# Substitutions in a nanobody designed against a molybdopterin synthase subunit

The target was the molybdopterin synthase sulfur carrier subunit from Gammaproteobacteria.

Target sequence: MKNIKVLFFGKLKEIWENNHLNLKTESSNIEELYSELLKSASSEPFKSSIKVARNDEFCDWSTTIEDGDEVAFLPPASGG

Starting nanobody, numbered sequentially along the chain: EVQLVESGGGLVQAGGSLRLSCVASGITLEGNVNAWYRQPPGNERDWVATIYRRGAYYADSVKGRFTVSRDNAKNTLYLQMNSLEPEDTATYYCWDDDADIWGQGTLVTVSS

Predicted complex (target, then binder):
Amino acid sequence: MKNIKVLFFGKLKEIWENNHLNLKTESSNIEELYSELLKSASSEPFKSSIKVARNDEFCDWSTTIEDGDEVAFLPPASGG
Amino acid sequence: EVQLVESGGGLVQAGGSLRLSCVASGITLEGNVNAWYRQPPGNERDWVATIYRRGAYYADSVKGRFTVSRDNAKNTLYLQMNSLEPEDTATYYCWDDDADIWGQGTLVTVSS
């Protein structure tokens, strides 16, 4: 069981109706964490359009998460 | 009043360099997601680069030529543009995610 802080940016804040969540999870990587987060989402944004960061550094979706990590989901900014 | 003001645009020859600045007032840029966009003449606004804390990412068309950075003490976002091409001609805008606001833009013209 891991305590993860999740940050949402851009339109993702509207989907989860929050700019952050604190989550206890058994997920082992960011992809699994995101699948778990989708259970509470109001819609399903395209995963391929989202950038992920672990502890302030951009990373791959396959990146392992550890207890106390901060994981951010950043959509590419859309043209206005 | 929350405001973003871009500057540093101008006329430059292909292969040249420019540095754009975006000064924020009424908001603090540190820790936010900030981005640069551009609107070529007669076209839609395109994403250029995004900065978040210790990292940045870029559109494929500018990768390796442009560098986004932020000076938190001056509350200013920068875009260093190198190896400029005529297709880089556009009005460049900065953007802040938290306030969801844009600047008024600065024109960059790249001549061949």

All structures and changes in binding were computational predictions, and none was confirmed by measurement.

## 1. Y52H+R53N+D97G

The binder with Y52H+R53N+D97G was predicted to be a far weaker hit than the starting design, which remained the running best. In CDR2, Tyr52 had packed against target Phe9, Ala53, Phe58, Ala72 and Leu74, while Arg53 formed salt bridges with target Asp56 and Glu70. In CDR3, Asp97 had engaged target Lys13 and the Gly10 backbone. The variant could not be placed reliably, and lost hydrophobic packing could not be separated from lost charge pairing as the cause.

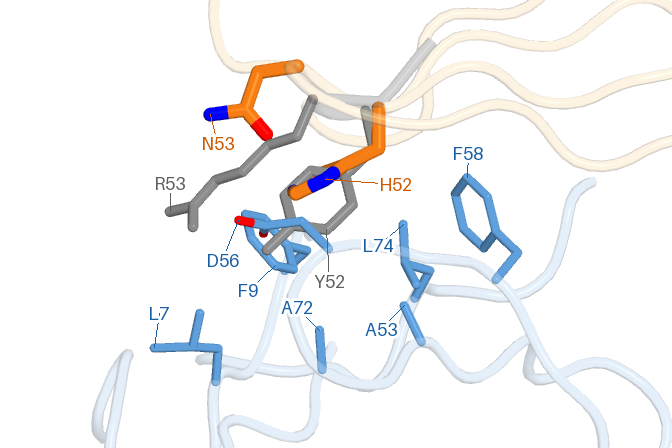
Y52H and R53N near target Phe9, Asp56, Phe58 and Leu74, with old side chains gray, new ones orange and target residues blue. Dashes in these pictures mark polar contacts in a single prediction; some don't hold up in repeat predictions, and the text doesn't count them.

## 2. D98N

With D98N, predicted affinity for the target was about maintained. Asp98 in CDR3 had only grazed target Lys13, and asparagine made no lasting contact, suggesting that this peripheral charge contributed little. The substitution was not retained.

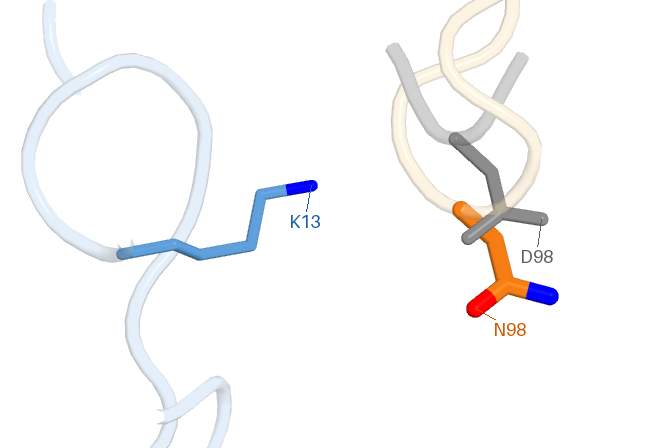
D98N beside target Lys13.

## 3. R53Y

In the presence of R53Y, modelled binding appeared essentially unaffected. The tyrosine still rested against target Asp56, but the salt bridges to target Asp56 and Glu70 disappeared, as did that between binder Arg54 and target Glu57. These charge pairs may have offered little net benefit, as is common near solvent. Arg53 stayed in the running best.

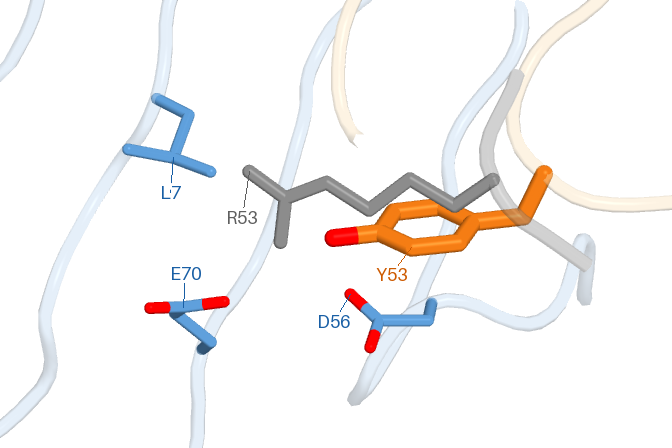
R53Y with target Leu7, Asp56 and Glu70.

## 4. V33Y

V33Y was predicted to enhance binding greatly, and this design became the running best. The CDR1 valine had packed against target Phe9 and Leu74. Tyrosine kept those contacts, reached target Pro75 and hydrogen-bonded to its backbone. Binder Trp95 and Trp102 also settled against target Ala77, although binder Arg54 lost its salt bridge to target Glu57 and binder Tyr57 its hydrogen bond to target Pro75. The larger ring probably covered the hydrophobic surface more fully while presenting a hydroxyl to exposed backbone.

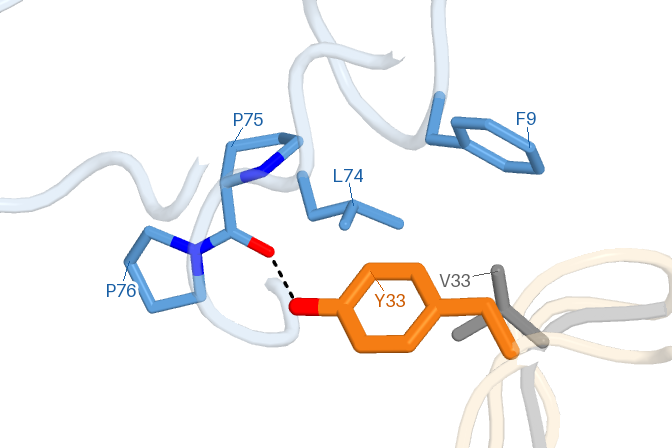
V33Y with target Phe9, Leu74, Pro75 and Pro76.

## 5. R54G+W95K+D100F

The binder with R54G+W95K+D100F was computed to be a much weaker hit than the running best and was discarded. Binder Arg54 had paired with target Asp56, Trp95 had lain against target Ala77, and Asp100 had hydrogen-bonded to target Ser78. Each substitution changed the charge at a contact site, but no dependable complex emerged to show which mattered most.

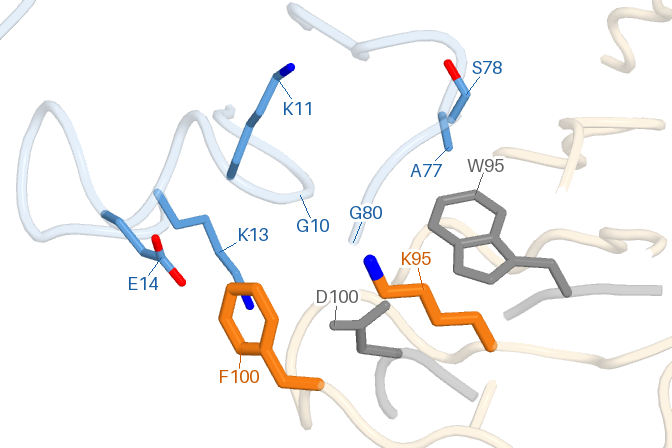
D100F and W95K near target Lys13, Ala77 and Ser78.

## 6. G55S

After G55S, predicted affinity worsened, and the running best was unchanged. The CDR2 glycine had scarcely met target Asp56 and Phe58, whereas serine packed against target Glu57 and Phe58 and hydrogen-bonded to the Phe58 backbone. Binder Tyr33 gained a hydrogen bond to the target Leu74 backbone, and the salt bridge with target Lys13 shifted from binder Asp97 to Asp98. That shift may have been costly, but the local gains did not explain the decline.

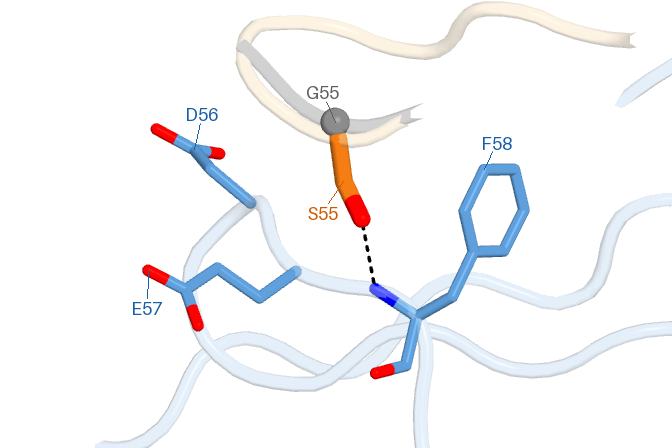
G55S with target Asp56, Glu57 and Phe58.

## 7. Y57D

In the presence of Y57D, computed binding appeared diminished, and the design was set aside. The CDR2 tyrosine had packed against target Lys51 and Phe58. Aspartate retained the Phe58 contact and formed a salt bridge with Lys51. Binder Tyr52 and Arg54 gained contacts with target Asp56, and Tyr33 with the target Leu74 backbone. In this background, the new interactions may not have compensated for the missing aromatic ring.

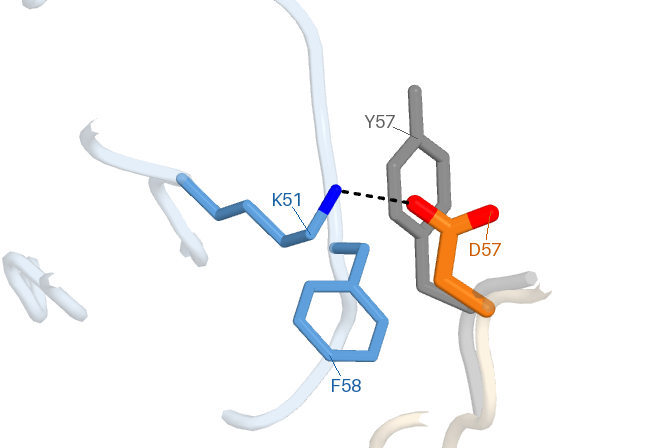
Y57D with target Lys51 and Phe58.

## 8. Y33V+G55N+Y57D

Y33V+G55N+Y57D was predicted to do little to binding and was not carried forward. Binder Val33 touched only target Phe9, Asn55 hydrogen-bonded to the target Asp56 backbone, and Asp57 paired with target Lys51. Both new CDR2 residues lay against target Phe58. Binder Thr50, Trp95 and Asp97 gained packing with target Lys51, Pro76 and Gly10, respectively, while Asp97 lost its salt bridge. Since reverting Tyr33 and introducing Asp57 were each unfavorable alone, the result suggested compensation by Asn55 or by the combination.

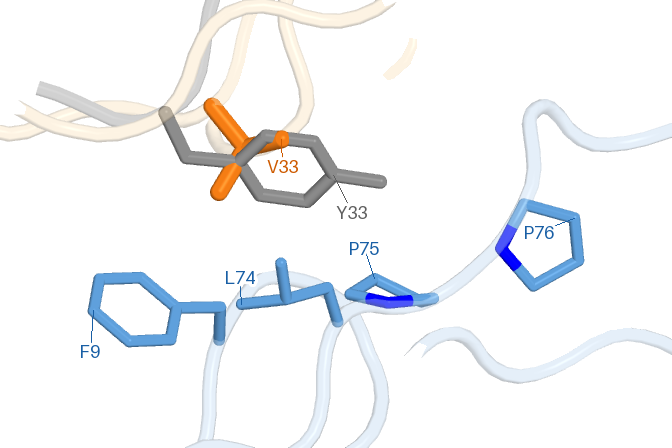
Y33V with target Phe9, Leu74, Pro75 and Pro76.

## 9. D100L

The binder with D100L was a weaker predicted hit than the running best and was dropped. Asp100 in CDR3 had hydrogen-bonded to target Ser78, whereas leucine merely brushed target Gly10 and Lys13. A polar interaction was apparently given up without useful hydrophobic burial in return.

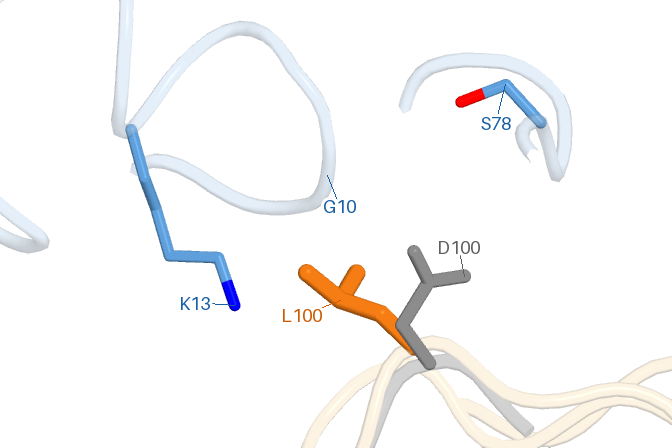
D100L with target Gly10, Lys13 and Ser78.

## 10. G55I+Y57Q+W95T

With G55I+Y57Q+W95T, predicted affinity worsened sharply, and the running best stood. The binder lost the rings of Tyr57, which had contacted target Lys51 and Phe58, and Trp95, which had contacted target Ala77. A branched side chain also replaced the flexible Gly55 near target Asp56. Lost packing or loop strain could have contributed, but the bound arrangement was too uncertain to tell.

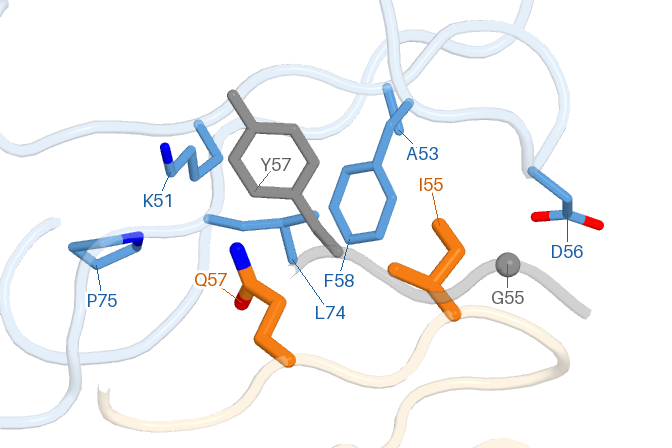
G55I and Y57Q near target Lys51, Asp56 and Phe58.

## 11. T50S+R53Y+G55P

In the presence of T50S+R53Y+G55P, modelled binding appeared greatly diminished, and the design was rejected. Binder Thr50 and Gly55 had lightly touched target Phe58, and Arg53 had paired with target Asp56 and Glu70. The new contacts could not be assigned reliably. Because R53Y alone had been tolerated, proline's restriction of the CDR2 backbone was a plausible cause, although it was not isolated.

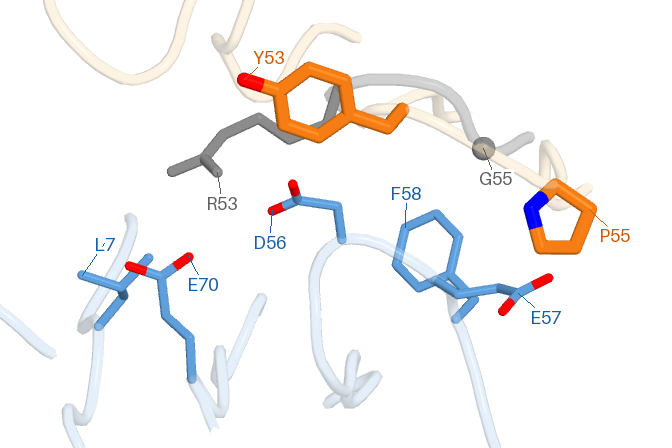
R53Y and G55P near target Asp56, Glu57, Phe58 and Glu70.

## 12. Y52N

Y52N was predicted to reduce binding severely and was not kept. Binder Tyr52 had occupied the patch formed by target Phe9, Ala53, Phe58, Ala72 and Leu74, and no convincing complex was obtained with asparagine. A small polar amide would cover this nonpolar surface poorly, which pointed to binder position 52 as a hydrophobic anchor.

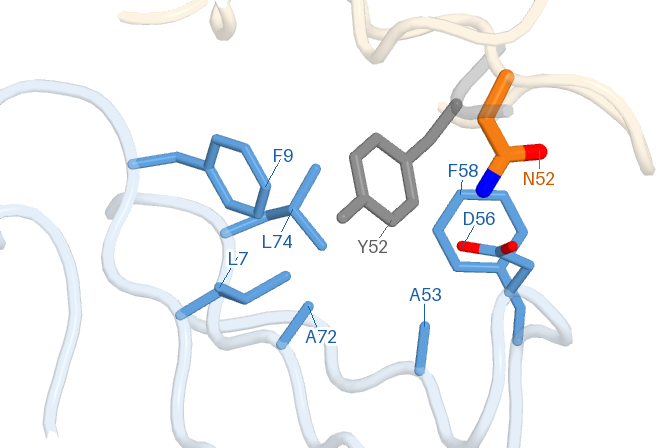
Y52N with target Phe9, Ala53, Phe58, Ala72 and Leu74.

## 13. Y33F+R53N+D97F

The binder with Y33F+R53N+D97F was predicted to be a far weaker hit than the running best and was discarded. It lacked the Tyr33 hydroxyl that had reached the target Pro75 backbone, the Arg53 charge facing target Asp56 and Glu70, and the Asp97 carboxylate near target Gly10 and Lys13. These polar losses may have added up, but no trustworthy structure was available to confirm this.

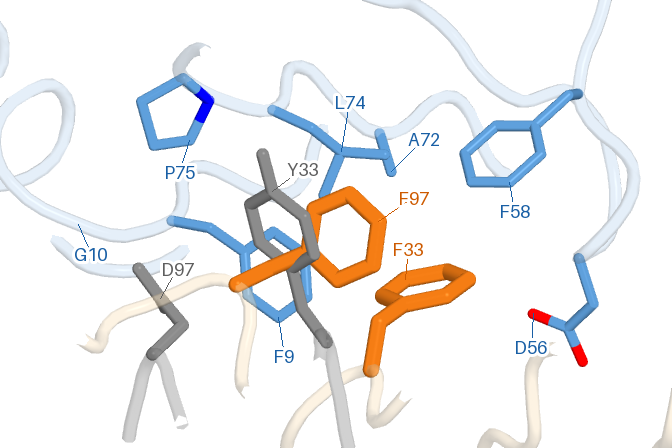
Y33F and D97F near target Phe9, Gly10, Leu74 and Pro75.

## 14. Y52W+G55S+Y57D

With Y52W+G55S+Y57D, predicted affinity improved greatly, and all three substitutions joined V33Y in the running best. Binder Trp52 preserved the tyrosine's contacts and extended to target Leu7 and Asp56. Ser55 lay against target Glu57 and Phe58 and hydrogen-bonded to the Phe58 backbone, where glycine had made little contact. Asp57 kept the packing with target Lys51 and Phe58 and added a salt bridge to Lys51.

G55S and Y57D had each been unfavorable alone. The larger indole may have filled the hydrophobic patch better and positioned CDR2 to benefit from these polar contacts, but Y52W was not tested separately, so the gain belonged to the combination.

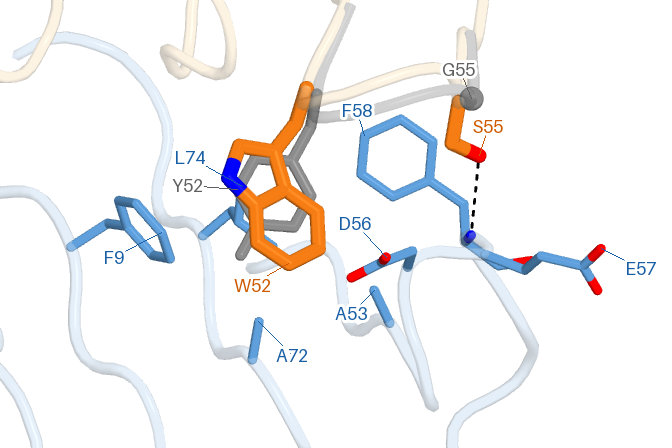
Y52W and G55S near target Phe9, Asp56, Glu57, Phe58 and Leu74.

## 15. D97V

In the presence of D97V, computed binding appeared strongly diminished, so aspartate was retained. Binder Asp97 had packed against target Phe9, hydrogen-bonded to the Gly10 backbone and formed a salt bridge with Lys13. The valine variant had no well-defined binding mode. Its nonpolar side chain could neither accept a hydrogen bond nor pair with lysine, which probably accounted for the loss.

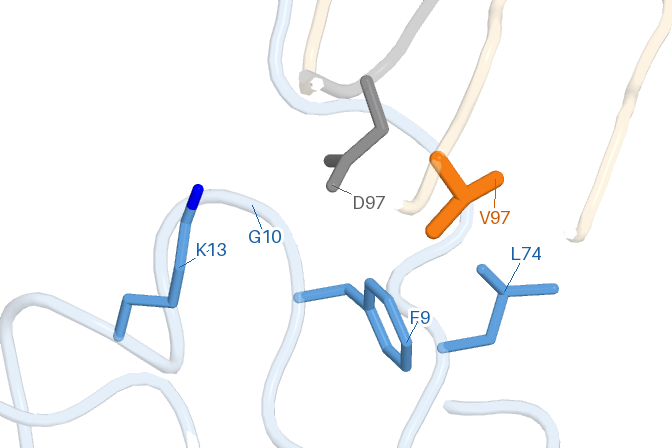
D97V with target Phe9, Gly10, Lys13 and Leu74.

## 16. Y33R

Y33R was predicted to reduce binding greatly and was not adopted. Arginine kept the contact with target Leu74 and the hydrogen bond to the Pro75 backbone, but no longer packed against Phe9 or Pro75. Binder Thr50 and Trp52 also lost contact with target Phe58, and Trp52 with target Asp56. The hydrogen bond thus seemed insufficient without the ring, which may also have helped seat CDR2.

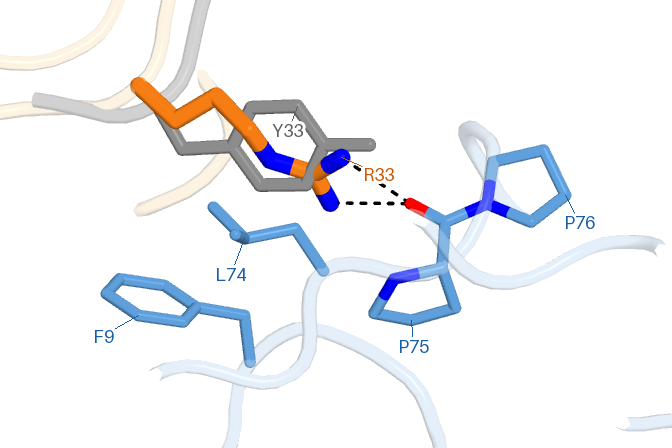
Y33R with target Phe9, Leu74, Pro75 and Pro76.

## 17. Y33F+S55Y+D97E

The binder with Y33F+S55Y+D97E was a much weaker predicted hit, leaving the running best in place. The substitutions removed the Tyr33 hydroxyl directed at target Pro75, put a bulky ring where Ser55 had met target Glu57 and Phe58, and lengthened the acid paired with target Lys13. The complex could not be modelled with confidence, so the cause remained unresolved.

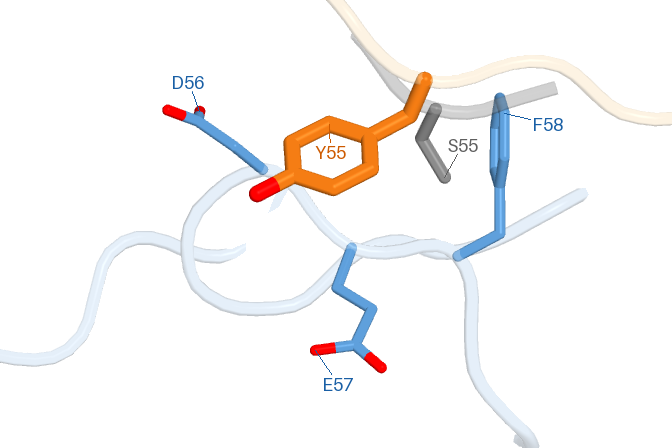
S55Y with target Asp56, Glu57 and Phe58.

## 18. D57Q+W95I+D97I

After D57Q+W95I+D97I, predicted affinity worsened sharply, and the design was rejected. Binder Gln57 retained target Phe58 but lost Lys51, and Ile95 only skimmed target Ala77, against which tryptophan had packed. Ile97 contacted target Ala77 instead of Phe9, Gly10 and Lys13. Binder Asp98 took over the polar bonds to Gly10 and Lys13, and Tyr33 gained a hydrogen bond to the target Leu74 backbone, but these apparently could not offset the combined losses.

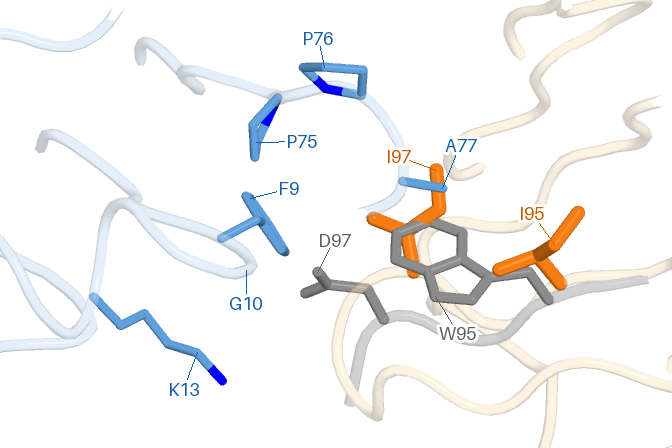
D97I and W95I near target Phe9, Gly10, Lys13 and Ala77.

## Final design and target preferences

Design 14 was the best overall. It carried V33Y+Y52W+G55S+Y57D and was predicted to bind far better than the starting nanobody.

Final sequence: EVQLVESGGGLVQAGGSLRLSCVASGITLEGNYNAWYRQPPGNERDWVATIWRRSADYADSVKGRFTVSRDNAKNTLYLQMNSLEPEDTATYYCWDDDADIWGQGTLVTVSS

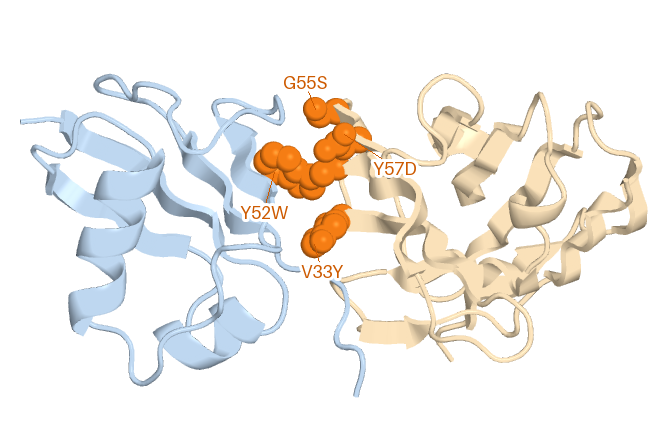
The final complex, with the target pale blue, the binder pale orange and side chains that differ from the start as orange spheres.

The predictions favored aromatic side chains at binder positions 33 and 52 over the hydrophobic surface around target Phe9 and Leu74. Tyrosine at 33 combined packing with a hydrogen bond to the target Pro75 backbone. In CDR2, the preferred set was tryptophan at 52, a small polar serine at 55 beside the target Phe58 backbone, and aspartate at 57 opposite target Lys51. The latter two were unfavorable when introduced alone, despite their new contacts.

In CDR3, the predictions favored aspartate at 97, facing target Gly10 and Lys13, and aspartate over leucine at 100. Binder Tyr37, Trp95 and Trp102 surrounded target Ala77, although their individual contributions were not isolated. Binder position 53 tolerated tyrosine, and position 98 tolerated asparagine.

The clearest changes to avoid, according to the predictions, were a small polar residue at binder position 52, arginine at 33 and a hydrophobic residue at 97. Bulky or rigid residues at 55 and replacements of Trp95 also warranted caution, although they appeared only in combinations, all of which fared poorly.